Interviewer: The target is a Streptomyces protein of peptidase inhibitor family I36: MSMSTVLRKAGALAVAITAAITLGTSQAQATTAAGTVHGCPSGAFCIYPENAEWNNDVPSHIYWEGMYNLVDQYGHHYLLNNQTDGWVVDICRKYNGVDCPWYMVQGASWSLDLTEINSVVLRPRW

The starting design is an 89-residue minibinder: NLKFDIDQFDNGEFAEQVMENLFDQYLDALGASPEEKKELYEEFKAEYGDKFAEEYEKFKEEKKAAGEDTISDDDAHRFFQDFLEEVLQ

Backbone model:
């Protein structure tokens, strides 16, 4: 079942050889194993205070699996998805996990304006 | 409207995450199944991942040159649409 079969509807993508993006990523975060990162426990998603970068490795919020409505999270925050097993974090515009066009993959760290973000959902990727 | 800081950590990893998110949304519009999306994304990344990262970096520099410090959700989708038009014909 070929990838290109589905894409032919949209002007077809030719299959090619393995990605150079991954070639440049030979950095090994695996060096430390999936432990605590910037004070965020392994298995958790963490938010850091507004305009405080990593806040000396002290998260302001630590979330475990589930949906969480964000309260009083305005302006720019550091976010870290330190979950395991490929879990992702949906970034949702509305409360209760609604309208989530963007998600953070495992290991991602973002700097994001949370003013218009009202909930997050920690879930398996697929 | 989501707004991402232009100066993200490890720009290579962030560009890939942007690509995956935007491609996922594109494939949803085409009605791809989850299994198809996974397979198609890996093929897209293998074929166009380097080009995307390069074009995304240029896009960021253009925004910075215009005095901007964020990339909006709308900006990202517009960029991706243009990217697809260039590479998929």
């Amino acid at each position: 079942m070929s990838m290109s079969t589905v894409l032919r509807k949209a002007g077809a993508l030719a299959v090619a050889i393995t990605a150079a993006i991954t070639l440049g990523t030979s950095q090994a975060q695996a060096t430390t194993a999936a432990g605590t990162v910037h004070g965020c426990p392994s298995g958790a998603f963490c938010i850091y205070p507004e305009n405080a970068e990593w806040n000396n490795d002290v998260p302001s919020h630590i979330y475990w699996e589930g949906m969480y409505n964000l309260v009083d999270q305005y302006g720019h925050h550091y976010l870290l998805n330190n979950q395991t097993d490929g879990w992702v974090v949906d970034i949702c515009r509305k409360y209760n996990g609604v309208d989530c066009p963007w998600y953070m993959v495992q290991g991602a760290s973002w700097s994001l304006d949370l003013t218009e973000i009202n909930s997050v959902v920690l879930r398996p990727r697929w | 409207n989501l707004k991402f800081d232009i100066d993200q950590f490890d720009n290579g990893e962030f560009a890939e995450q942007v690509m995956e998110n935007l491609f996922d949304q594109y494939l949803d519009a085409l009605g791809a199944s989850p299994e198809e999306k996974k397979e198609l994304y890996e093929e897209f990344k293998a074929e166009y991942g380097d080009k995307f990262a390069e074009e995304y970096e240029k896009f960021k520099e253009e925004k910075k040159a215009a005095g901007e410090d964020t990339i909006s959700d709308d900006d990202a989708h517009r960029f991706f649409q243009d990217f697809l038009e260039e590479v998929l014909q």

Where do they meet?

Designer: The binder's strand pairs with the target's backbone at S111 and D113, while its first helix lies against the target's W102, Y103 and W110. These structures, and every change in binding we discuss, are computed rather than measured.

Interviewer: What do the binder swaps N1H and L22V do to the strength of the complex?

Designer: They weaken it, by prediction. N1's backbone hydrogen bonds to the target's E116, whereas histidine only grazes E116 and R93. The shorter valine loses L22's packing against target W102, and the binder shifts. Either loss could matter.

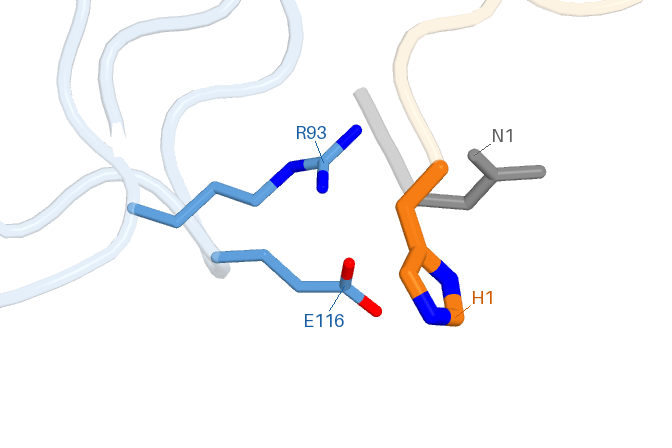
N1H beside the target's R93 and E116, with the old side chain gray, the new one orange and target residues blue. In every panel, a dashed line is a polar contact in that particular model; the description keeps to bonds found in a majority of the models.

Interviewer: Judge the variant with L2V, D5N and Q17W: does binding drop?

Designer: Yes, predicted binding drops sharply, and no reliable pose emerges. In the current lead, L2 rests on the target's W102, L112 and I117, while D5 hydrogen bonds to its H76 and S111, and Q17 to its W110. I can't separate the swaps' effects.

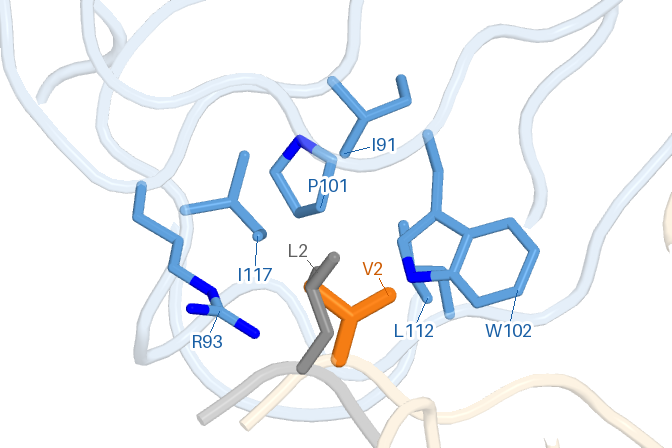
L2V with the target's W102, L112, I117 and nearby residues.

Interviewer: Could you help me understand how F14L, L30D and L88F affect recognition?

Designer: Predicted recognition suffers. D30 gains a salt bridge to the target's R8, and F88 meets its V6 and A10. But L14 gives up F14's contact with target W110, so losing that ring may outweigh the gains.

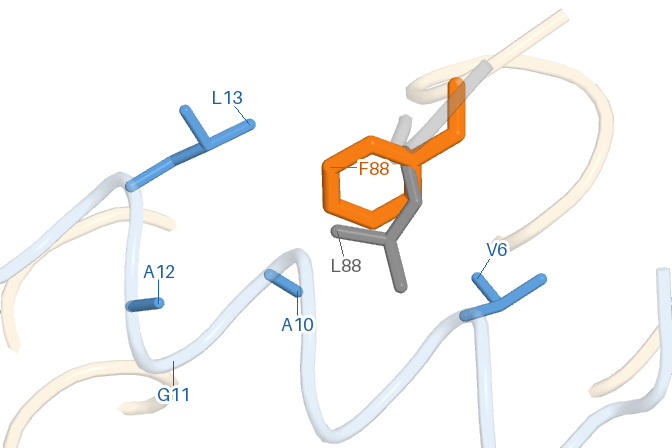
L88F near the target's V6, A10 and L13.

Interviewer: Do K3D, N21K and D73E improve binding, or are they a liability?

Designer: They're a severe predicted liability, leaving no trustworthy pose. K3 pairs with the target's D113 through its backbone, so aspartate might bring like charges together. The longer replacements could also disturb N21's hydrogen bond to the target's Y103 backbone and D73's salt bridge to its R93.

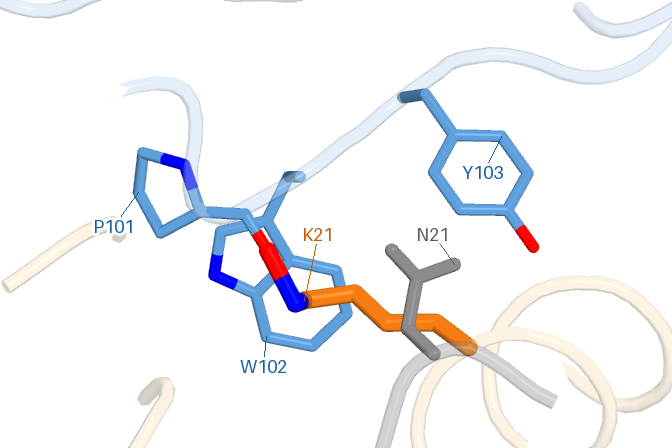
N21K beside the target's P101, W102 and Y103.

Interviewer: Hypothetically, would M19L and P34Y make this binder worse or better?

Designer: Worse, in the prediction. Neither residue at 19 holds a target contact, and tyrosine rests against the target's W126, which P34 only brushes. The pose moves, but the contacts don't explain the decline.

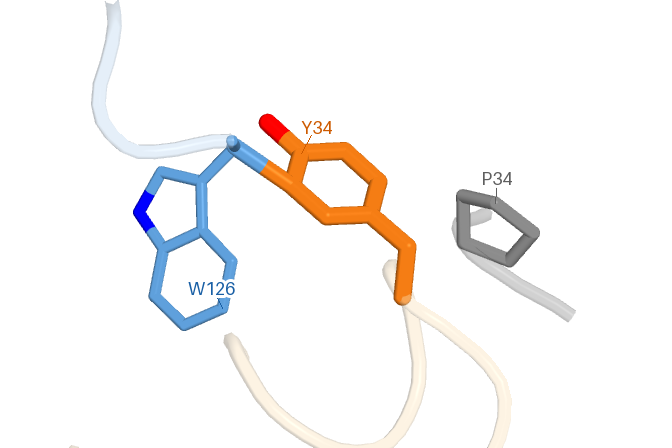
P34Y next to the target's W126.

Interviewer: Indicate whether N21L with A46I raises, lowers or preserves binding.

Designer: It lowers predicted binding greatly, with no dependable pose. A46 hardly reaches the target, while N21 nestles against its W102 and Y103. Leucine's side chain can't hydrogen bond to the Y103 backbone, a plausible cause, though neither swap is isolated.

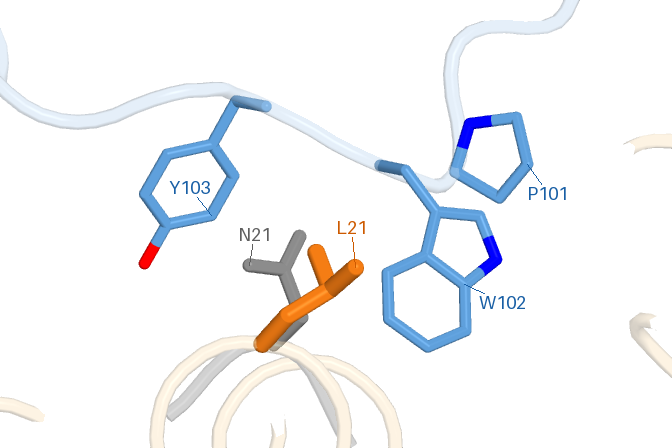
N21L with the target's P101, W102 and Y103, the variant overlaid on the earlier design's pose.

Interviewer: What do N1Y and V18I do to the complex?

Designer: They're predicted to strengthen it, so this becomes the current lead. Tyrosine trades the backbone bond to target E116 for packing on R93. Isoleucine keeps V18's contact with target W102, and its extra carbon may fit that ring more snugly.

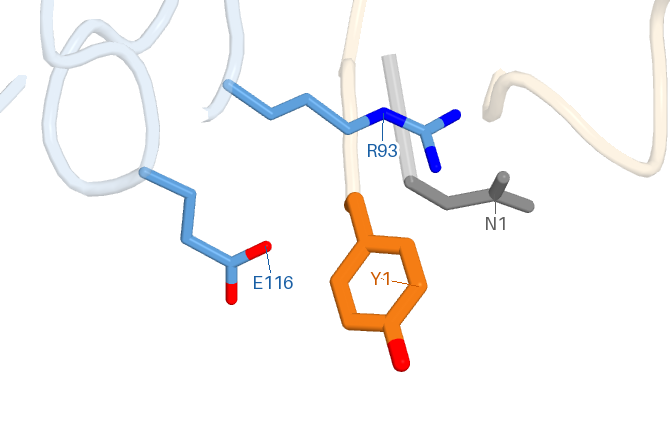
N1Y beside the target's R93 and E116.

Interviewer: Judge Y26F with L88T: does binding drop?

Designer: No, predicted binding holds steady. Both original residues merely skim the target's helix. F26 now meets its V6 and A10, and T88 its L7, without clear benefit. The current lead stays.

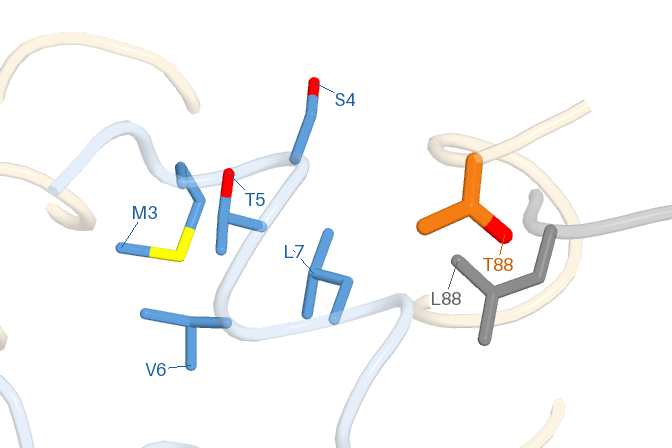
L88T near the target's T5, V6 and L7.

Interviewer: I wonder how Y1N with Y26F affects recognition.

Designer: Predicted recognition improves, and both swaps carry forward. The restored asparagine hydrogen bonds to the target's R93, where tyrosine packs. F26, lacking the hydroxyl, only skims its V6 and L7. Evidently the current lead doesn't need tyrosine at position 1.

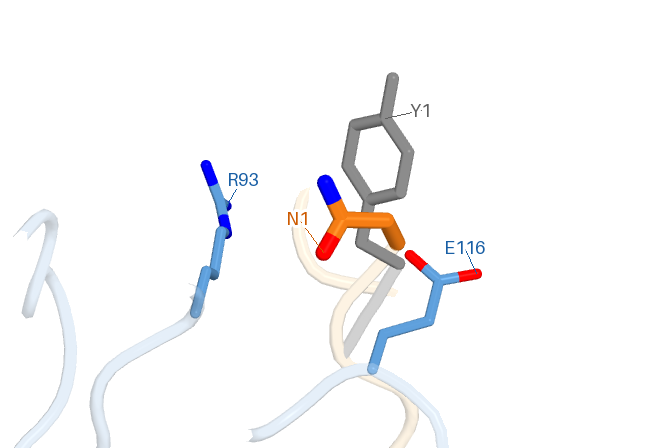
Y1N beside the target's R93 and E116.

Interviewer: Are D5S, Q17E and D24H an improvement or a liability?

Designer: A large liability, as modelled. Serine keeps the backbone pairing with target S111 but loses D5's side-chain bonds to H76 and S111. E17 retains Q17's contacts. H24 hydrogen bonds to target Y103 but forfeits D24's salt bridge to R125. Losing the aspartates is the likeliest explanation.

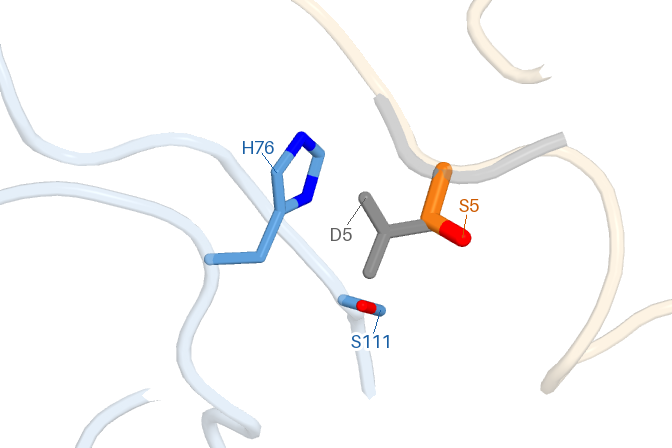
D5S with the target's H76 and S111, the old binder overlaid on the new pose.

Interviewer: Would Q8N, A76L and L88T make the binder worse or better?

Designer: Better, by prediction, making this the current lead. N8 keeps Q8's bond to the target's S111 backbone and adds packing on W110. L76 offers target W102 more hydrophobic surface than alanine, although the binder's D73 loses its hydrogen bond there. T88 has no lasting contact. No swap can take sole credit.

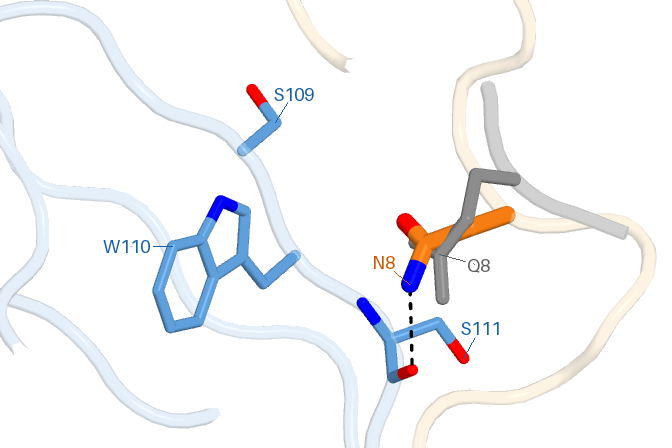
Q8N against the target's S109, W110 and S111.

Interviewer: Do F9M, F26W and E47D raise, lower or preserve binding?

Designer: They preserve predicted binding, and the current lead stands. Methionine keeps F9's contacts with target S109 through S111 but misses W54 and Y78. The binder's N8 picks up Y78, perhaps compensating, while losing its S111 bond. W26 meets target A10 instead of V6, and D47 scarcely reaches the target.

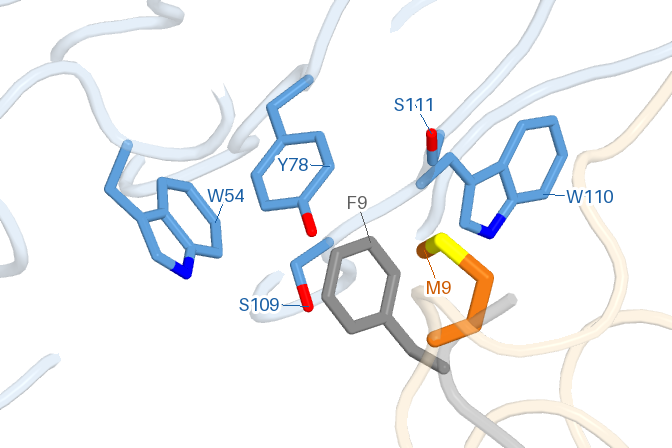
F9M among the target's W54, Y78 and W110.

Interviewer: What do K3F, Q17I and D73Y do to the complex's strength?

Designer: They're expected to weaken it badly, and no credible pose appears. Isoleucine can't make Q17's hydrogen bond to target W110, and tyrosine lacks the charge D73 offers R93. K3's contact is through its backbone, so phenylalanine's part is unclear.

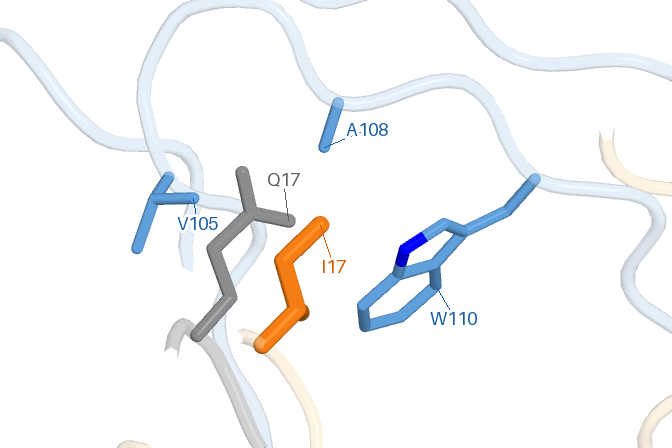
Q17I beside the target's V105, A108 and W110.

Interviewer: Judge the F4V and N8L variant: does binding fall?

Designer: Yes, steeply, in the prediction. F4 spans the target's W102, W110 and L112, whereas valine reaches neither tryptophan. L8 adds packing on target Y78 but loses the S111 backbone bond. I suspect a hollow where the ring sat, though both swaps may contribute.

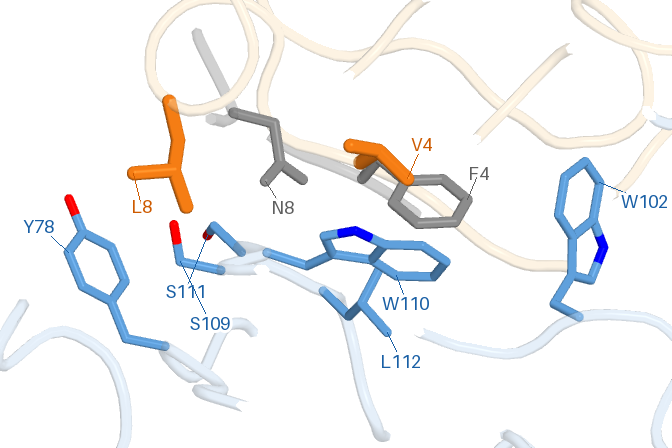
F4V and N8L with the target's Y78, W102, W110, S111 and L112.

Interviewer: Help me understand how F4L, K38R and L76D affect recognition.

Designer: Predicted recognition suffers greatly. Of F4's target partners, leucine keeps only W110, and the binder's K3 loses its pairing with D113. R38 touches target W126 as lysine does. D76 still meets W102, but sets a charge against that ring, which may add to the cost.

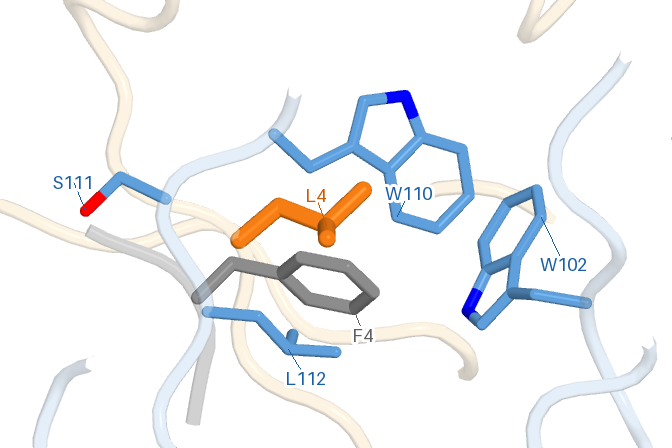
F4L among the target's W102, W110, S111 and L112.

Interviewer: Do N1R and E47L improve binding, or are they a liability?

Designer: Neither; they're predicted to be neutral, so we keep the current lead. Arginine makes the same backbone bond to target E116 as N1, which needs no particular side chain. Position 47 stays clear of the target.

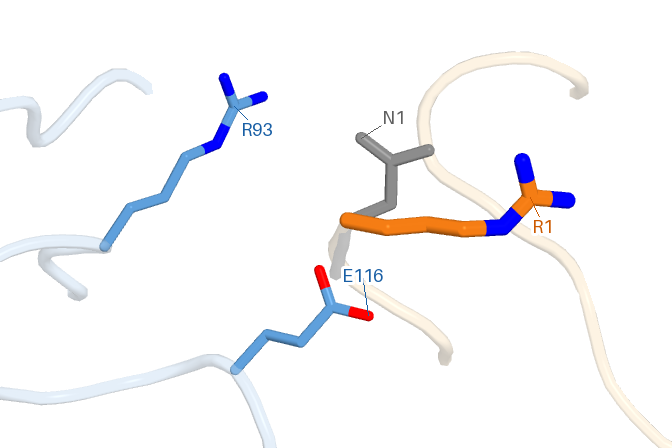
N1R beside the target's R93 and E116.

Interviewer: Hypothetically, would N8Y and Y48W make binding worse or better?

Designer: Worse, as computed. Tyrosine trades N8's bond to the target's S111 backbone for one to S109 and reaches Y78. Meanwhile the binder's F9 loses W54, Y78 and S111, suggesting crowding. W48 loses Y48's faint touch on target L13.

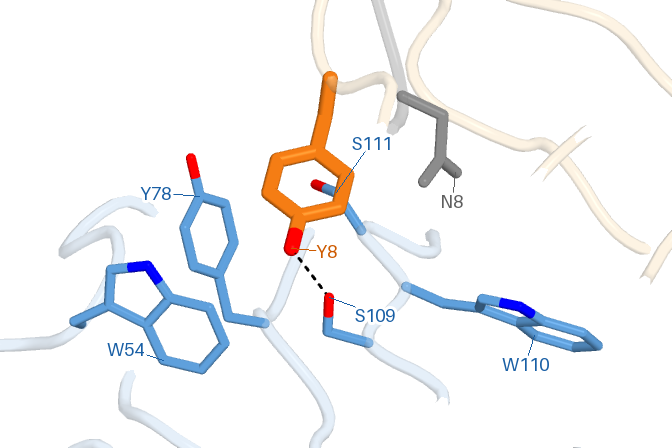
N8Y among the target's W54, Y78, S109, W110 and S111.

Interviewer: Which design comes out best overall?

Designer: The one differing from the start by Q8N, V18I, Y26F, A76L and L88T: NLKFDIDNFDNGEFAEQIMENLFDQFLDALGASPEEKKELYEEFKAEYGDKFAEEYEKFKEEKKAAGEDTISDDDLHRFFQDFLEEVTQ

Its predicted binding is far better than the start's, with a confidently modelled interface.

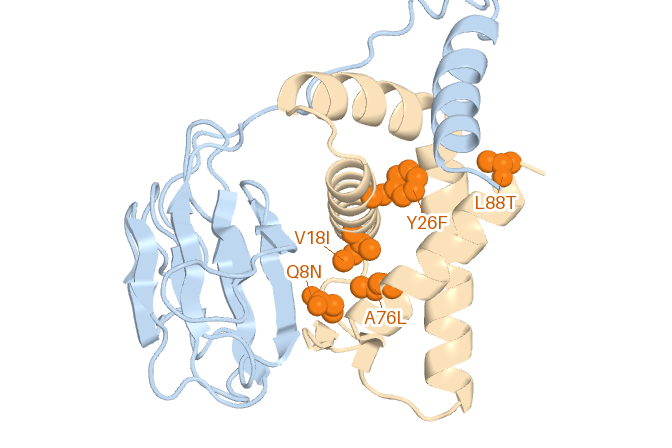
The final complex, target pale blue and binder pale orange, with side chains that differ from the start as orange spheres.

Interviewer: So what does this target want from a binder?

Designer: The predictions favor hydrophobic cover for its W102 and W110: binder rings at 4 and 14, and aliphatic side chains at 2, 18, 22 and 76. They also favor precise polar partners: D5 for the target's H76 and S111, a small amide at 8 for its S111 backbone, Q17 for W110, N21 for the Y103 backbone and D73 for R93, with the strand pairing intact.

Binder positions 9, 26 and 47 tolerate some change. The predictions argue against shrinking F4, putting bulk at 8, stripping those polar groups, or trading central contacts for peripheral ones. Since swaps come in groups, each single-position preference remains an inference.